Scientist: The target is hydroxymethylpyrimidine kinase from Dictyoglomus: MPSKTVTKILVIAGFDPSGGAGILLDTKIIHYLGGYAFCIPTCLTVQNTQKVYKTYEINPKYFLKTFEALIKDVDYFDGVKIGALYSKKIIDLIINLIITYELKNIILDPVINPTKGKPLLKKDAFSSLLQLISLCSVITPNIPEAEFLSGIKIKSLDDMEFSLLKIRDKFNIKNIILKGGHLAIGNEVYDLLYTEDKIISFKKEYLKNKHIHGTGCLFSSILTFFLAQNLSIEKAFYETENNFNKFIKKAIKISKGQYVINL

The starting minibinder is: MHLEDYSKEFKKEIIKGFRQYIKDFKRMIKDLKKQIKKTKKKGPKKKNKRIVKALEHLIRVARNLIEFLRELIERLKQ

Computed backbone of the complex, before any changes:
Amino acid sequence: MPSKTVTKILVIAGFDPSGGAGILLDTKIIHYLGGYAFCIPTCLTVQNTQKVYKTYEINPKYFLKTFEALIKDVDYFDGVKIGALYSKKIIDLIINLIITYELKNIILDPVINPTKGKPLLKKDAFSSLLQLISLCSVITPNIPEAEFLSGIKIKSLDDMEFSLLKIRDKFNIKNIILKGGHLAIGNEVYDLLYTEDKIISFKKEYLKNKHIHGTGCLFSSILTFFLAQNLSIEKAFYETENNFNKFIKKAIKISKGQYVINL
Amino acid sequence: MHLEDYSKEFKKEIIKGFRQYIKDFKRMIKDLKKQIKKTKKKGPKKKNKRIVKALEHLIRVARNLIEFLRELIERLKQ
Repeated sequence: MPSKTVTKILVIAGFDPSGGAGILLDTKIIHYLGGYAFCIPTCLTVQNTQKVYKTYEINPKYFLKTFEALIKDVDYFDGVKIGALYSKKIIDLIINLIITYELKNIILDPVINPTKGKPLLKKDAFSSLLQLISLCSVITPNIPEAEFLSGIKIKSLDDMEFSLLKIRDKFNIKNIILKGGHLAIGNEVYDLLYTEDKIISFKKEYLKNKHIHGTGCLFSSILTFFLAQNLSIEKAFYETENNFNKFIKKAIKISKGQYVINL
Repeated sequence: MHLEDYSKEFKKEIIKGFRQYIKDFKRMIKDLKKQIKKTKKKGPKKKNKRIVKALEHLIRVARNLIEFLRELIERLKQ
């Protein structure tokens, strides 16, 4: 039998009404793996499986009061998954809550843009996002996000490794997972883990011509679960990659747009 | 991202954005210093010391990011 305590994860992300990403997907993944998700939305999107048309900020007072109500009831979270953030005020609140309540085991997917449609991060929020990154246990950027954070163009595996070292130095962060899905090398892509002055790679098949919604949220939610279970970052990385591959195979086309993860 | 690949007009807009970020970080440093003072006035408890350390960390990161943005601006001017 597993322990008498269920792994408690706080999810802070956008509400995607398609159910293919955001807090709806995060919750499904965490519960499927045997955890329990507590959720606070950061924004509401007007979107479907094709694109994001508009984003509405969650009221910052609602966000704060909801966090206070949850932490009063729960006392602690084993991990925190942070996804789409949208507004400066919400990010600044999260920074304050991390410091004040000493939140630990924080995993950030540094979401800036959706696959198609309007941005998921306002321009005036970038400086606050950069500050938030420095408080996280792990960040999981994709190639464009790593280019932005490192200031270098990534065209090779060597460039990917160099970008990790640049990001580490800029933010003094211990763990970075660079998702390589935007850079195909032949029929393959590489995800890289930076941890403890070493870089570990995971080779995976390039999913050409497959358009699956929510893969960033899928990866980061799985990772948060295993880290909240106190696996080492290296073991959590491998478990995440293996589970990610299984969930991707469950993708279905339920609408006119991208495939969505079905559990 | 290769900043040198942009038009001169687009580079000017990027520089304006980077300068706004620098202003934001300078304001953040000022506010963080005020928060440190307030937290120290609450007394020498271990929790308050940990909060001060976290705030000092954010100041160091903001200073590093200001330097980084200044470097990017100089590259774009060339």

Colleague: All structures and binding changes here are computed predictions, unconfirmed by measurement.

Scientist: Does G17D increase binding to the target, decrease it, or leave it unchanged?

Colleague: Predicted binding increases greatly. Gly17, in the binder's first helix, has no lasting contact with the target, whereas Asp17 lies against the target's Lys123 and forms a salt bridge with it. In the second helix, the binder's Phe68 and Arg75 also gain contacts with the target's Gly151. Placing a carboxylate beside a positive lysine probably drives the improvement. This variant becomes the current lead.

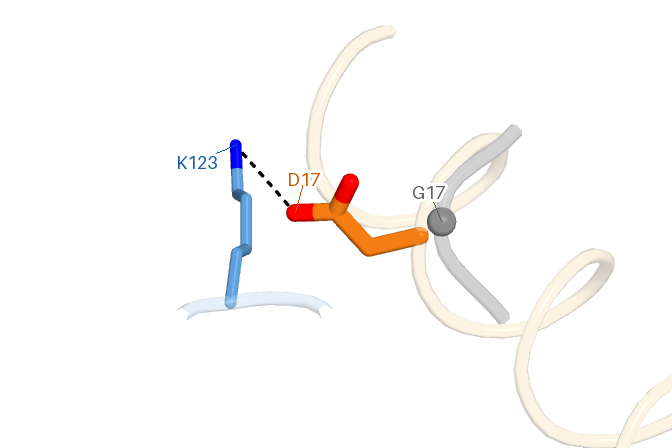
G17D beside the target's Lys123, with the old side chain in gray, the new one in orange and target residues in blue. In every panel, a dashed line is a polar contact in that particular model; the description keeps to bonds found in a majority of the models.

Scientist: Does K47H+E71W leave binding intact?

Colleague: No, it is predicted to impair binding. Both positions are in the binder's second helix. Lys47 hydrogen-bonds to the backbone of the target's Thr100, while His47 bonds to the target's Glu102 instead. Neither Glu71 nor Trp71 keeps a contact with the target, and the binder's Val61 loses touch with the target's Phe171. The cost can't be assigned to either change alone, and neither is kept.

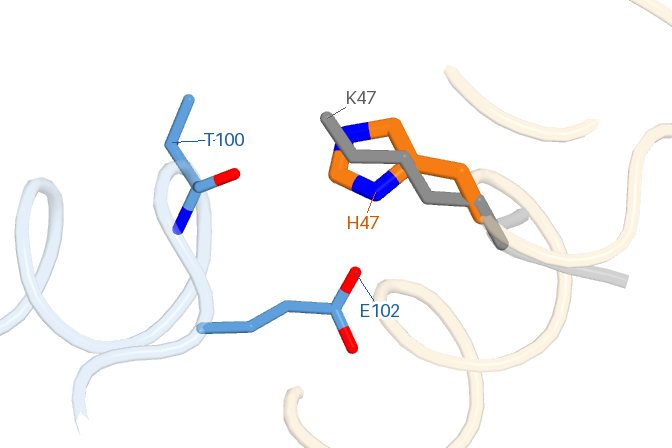
K47H with the target's Thr100 and Glu102.

Scientist: Is the effect of V61L on affinity positive, negative, or null?

Colleague: Strongly negative, in the prediction. Val61, in the binder's second helix, rests on the target's Ser134 and Phe171. Leucine keeps both and also reaches the target's Gln131, but the binder's His57 loses its hydrogen bond to the Ser134 backbone and its contact with the target's Asn172. The binder's Phe68 also leaves the target's Ser150. The longer side chain seems to crowd a snug site and displace its neighbours, so valine stays.

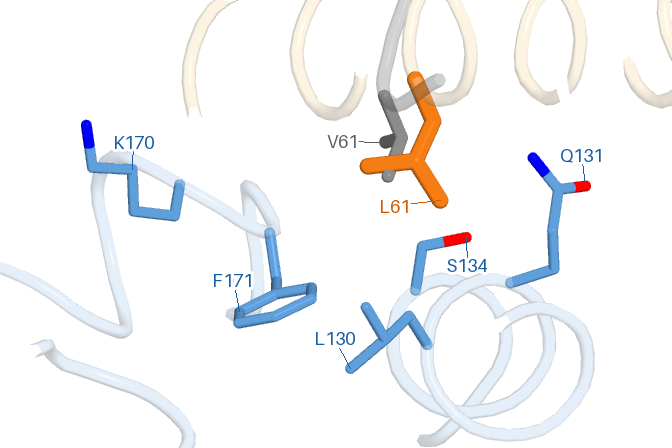
V61L among the target's Leu130, Gln131, Ser134, Lys170 and Phe171.

Scientist: How would you classify H57E: binding increased, decreased, or unchanged?

Colleague: Computed binding is sharply decreased. The binder's His57 lies against the target's Ser134 and Asn172 and hydrogen-bonds to the Ser134 backbone. Glutamate bonds to Asn172 but gives up Ser134, and contacts shift along the second helix, with backbone bonds to the target's Thr100 and Gly151 lost. Histidine can donate a hydrogen bond to a backbone carbonyl and a charged glutamate cannot, which may explain the drop. The current lead keeps His57.

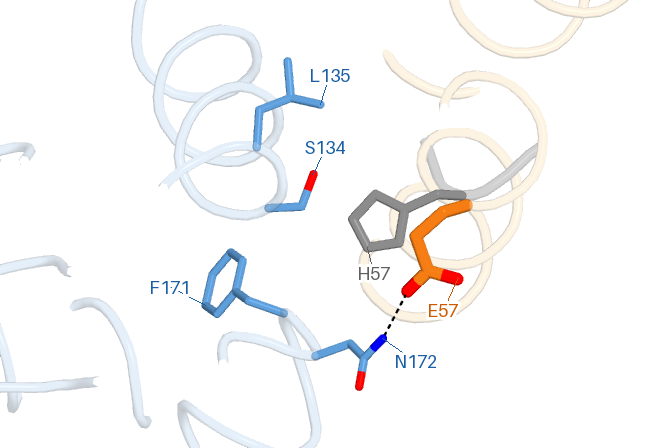
H57E with the target's Ser134, Leu135, Phe171 and Asn172.

Scientist: Is binding preserved with R60K?

Colleague: Yes, predicted binding is essentially untouched. Arg60, in the binder's second helix, has no stable partner on the target, and lysine only grazes the target's Asn172. Exchanging one long, positive side chain for another at the edge of the interface appears to matter little. The change isn't carried forward.

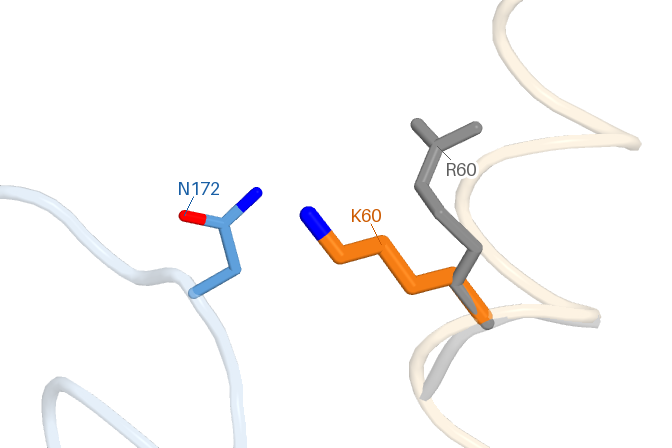
R60K near the target's Asn172.

Scientist: For L55V, is the effect on affinity positive, negative, or null?

Colleague: The predicted effect is negative. Leu55, in the binder's second helix, just brushes the target's Ile99, and the shorter valine makes no sustained contact. So light a touch may not explain the whole loss. Valine also branches close to the backbone and suits a helix less well than leucine, which could contribute. Leu55 stays.

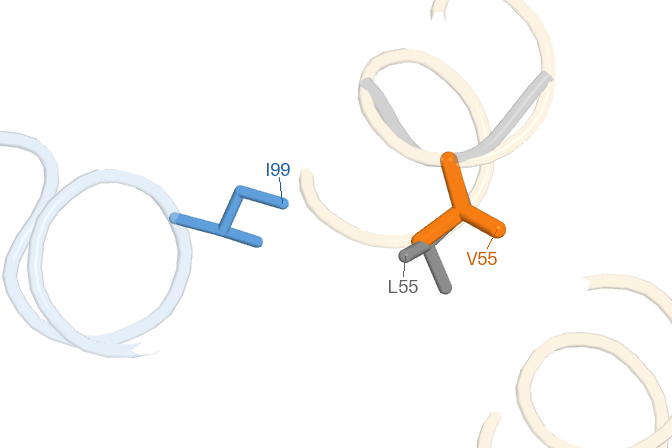
L55V with the target's Ile99.

Scientist: Does D24Q raise binding, lower it, or leave it as it is?

Colleague: It lowers modelled binding. Asp24, in the binder's first helix, touches the target's Ser127 and hydrogen-bonds to it, but so does glutamine, so the direct contacts don't account for the result. Farther away, the binder's Arg50 settles against the target's Glu102, while its Val61 and Phe68 lose the target's Phe171 and Gly151, respectively. The negative charge may be useful on a target surface bearing lysines. The current lead keeps Asp24.

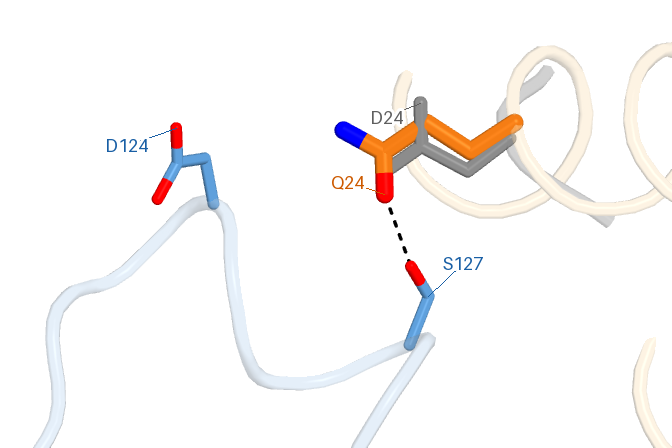
D24Q with the target's Asp124 and Ser127.

Scientist: Does L32Y leave binding intact?

Colleague: Yes, and it is predicted to improve it. Leu32, in the binder's first helix, doesn't engage the target consistently, while tyrosine hydrogen-bonds to the target's Gln131. Its greater reach and hydroxyl tip plausibly suit that amide, which leucine has no side-chain group to bond with. The binder's Lys47 loses its bond to the backbone of the target's Thr100, but the balance is favourable. L32Y joins G17D in the current lead.

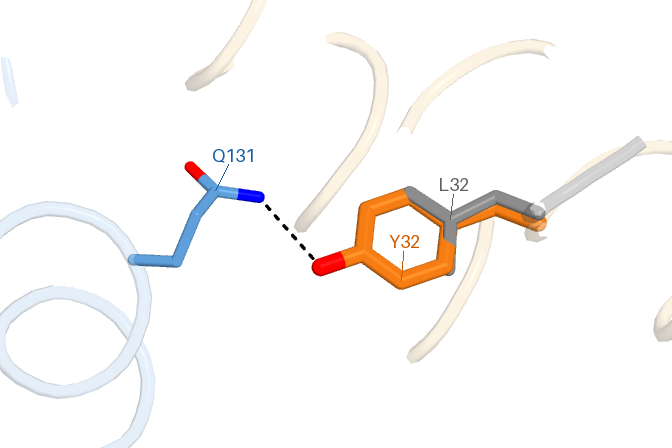
L32Y beside the target's Gln131.

Scientist: Is D24R positive, negative, or null for affinity?

Colleague: Negative, as computed. Arginine lies against the target's Asp124 and Ser127, but lacks the hydrogen bond that the binder's Asp24 makes to that serine. The binder's Asp17 and Tyr21 also lose packing against the target's Lys123 and Ser127, respectively. Since both a neutral and a positive replacement fare worse, I infer that this position prefers a short, acidic side chain. Asp24 stays.

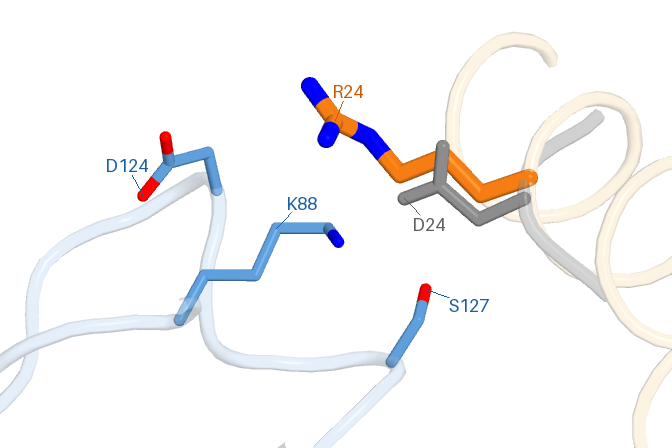
D24R with the target's Lys88, Asp124 and Ser127.

Scientist: With F25H, is binding increased, decreased, or unchanged?

Colleague: It is expected to decrease a great deal. Phe25, in the binder's first helix, sits across the target's Ser127, Leu130 and Gln131. Histidine keeps the two polar partners but loses Leu130. The binder's Tyr21 also parts from the target's Ser127, and its His57 from the target's Asn172. A smaller, more polar ring probably covers this hydrophobic spot poorly, and the change is dropped.

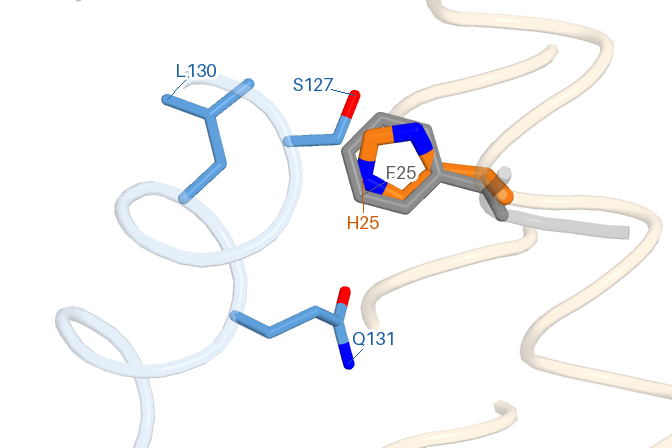
F25H with the target's Ser127, Leu130 and Gln131.

Scientist: Does binding hold up with F25W?

Colleague: No, predicted binding is impaired, though less than with histidine. Tryptophan retains phenylalanine's partners and adds a hydrogen bond to the backbone of the target's Ser127, while the binder's Asp24 gains a salt bridge with the target's Lys88. However, the binder's Met28 and Phe68 lose packing, and its Leu58 loses a backbone hydrogen bond with the target's Gln131. The bulkier ring may disturb the surrounding fit. Phenylalanine seems to offer both the size and the nonpolar character needed, and it stays.

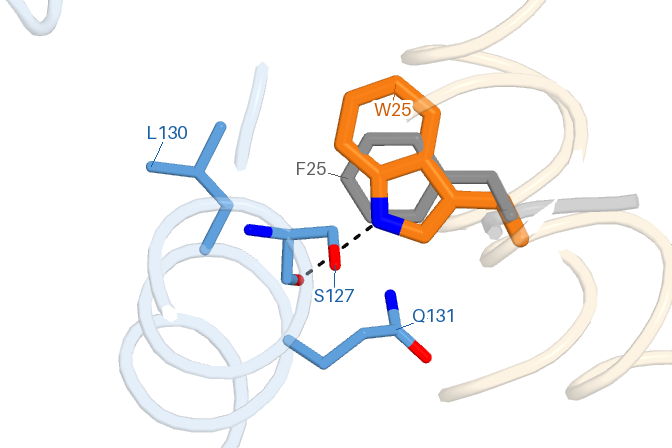
F25W with the target's Ser127, Leu130 and Gln131.

Scientist: Is the effect of F10E+L69F on affinity positive, negative, or null?

Colleague: The modelled effect is positive. In the binder's second helix, Leu69 has no regular target contact, whereas Phe69 reaches the target's Leu130. Position 10, in the first helix, has none as either phenylalanine or glutamate. The binder's His2 gains a hydrogen bond to the target's Glu147, and its Tyr21 loses contact with the target's Ser127. Extra hydrophobic cover on Leu130 is a plausible explanation, but neither change appears alone, so neither can take the credit. Both enter the current lead.

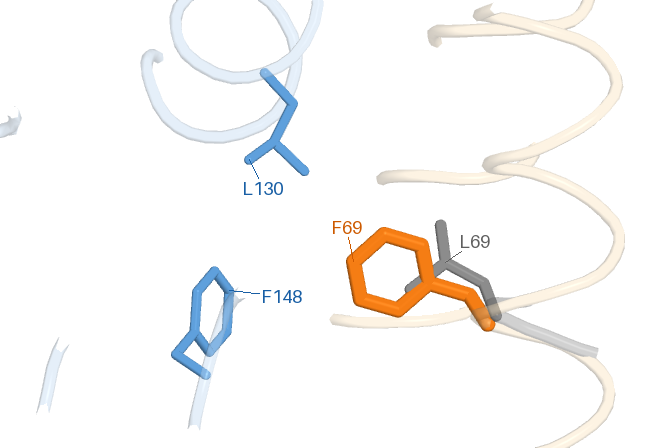
L69F with the target's Leu130 and Phe148.

Scientist: Would you class binding with D17W+L65K as increased, decreased, or unchanged?

Colleague: Greatly decreased, by prediction. The binder's Trp17 rests on the target's Lys123 and Asp124 but cannot form aspartate's salt bridge. In the binder's second helix, Leu65 nestles against the target's Leu130, Lys170 and Phe171. Lysine there loses Lys170 and hydrogen-bonds to the target's Gln131, bringing a charge into a largely nonpolar patch. Elsewhere, the binder's Tyr21 and Asp24 gain contacts while its His2 and His57 lose some. Either change could be costly, and their shares can't be separated. Neither is kept.

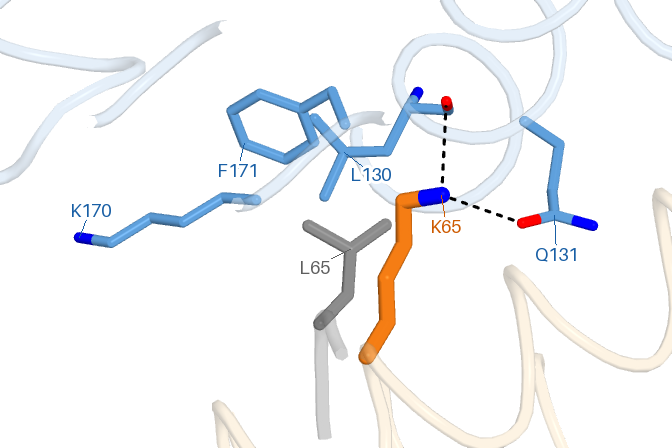
L65K among the target's Leu130, Gln131, Lys170 and Phe171.

Scientist: Does I51V leave binding intact?

Colleague: Yes, computed binding is about the same. Ile51, in the binder's second helix, leans on the target's Ile99, and valine does too, so the extra carbon appears dispensable. The binder's Arg27 comes near the target's Lys88, another positive charge, with no evident net cost. The current lead is unchanged.

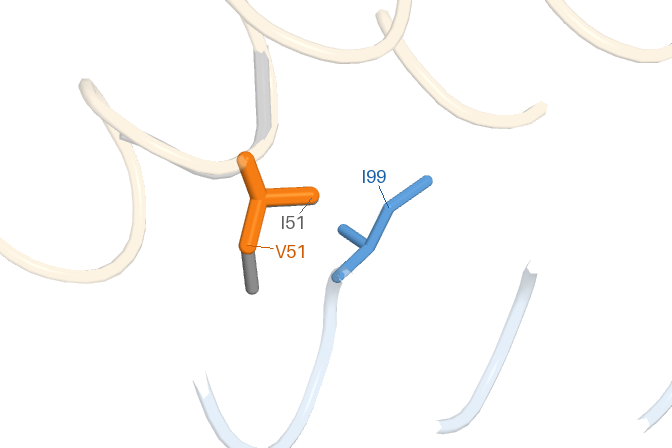
I51V beside the target's Ile99.

Scientist: Which design comes out best overall?

Colleague: The one carrying F10E+G17D+L32Y+L69F, which is predicted to bind far better than the start and has a confidently modelled interface: MHLEDYSKEEKKEIIKDFRQYIKDFKRMIKDYKKQIKKTKKKGPKKKNKRIVKALEHLIRVARNLIEFFRELIERLKQ

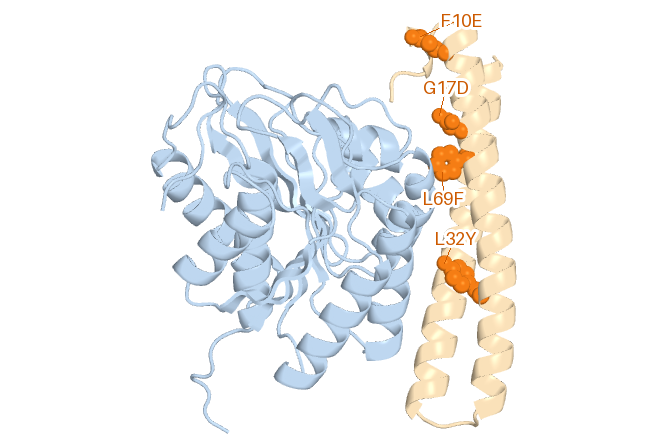
The whole final complex, with the target in pale blue, the binder in pale orange and the side chains that differ from the start as orange spheres.

Scientist: What does this target want from a binder?

Colleague: The predictions favour a close-fitting hydrophobic centre around the target's Leu130 and Phe171, supplied by the binder's Phe25, Val61 and Leu65. Phe69 joins them, though its benefit is seen only together with Glu10. Beside the target's Ile99, the binder does about equally well with isoleucine or valine at 51, but prefers leucine to valine at 55.

Around that centre, they favour matched polar partners: aspartate at 17 for the target's Lys123, aspartate at 24 for its Ser127, tyrosine at 32 for its Gln131, and histidine at 57 for its Ser134.

They argue against a larger side chain at binder position 61, a more polar or bulkier ring at 25, glutamate at 57, and giving up the acid at 24. The pairs D17W+L65K and K47H+E71W are also disfavoured. Several weaker variants gain a contact while losing others, so judge each change by the predicted fit of the whole interface.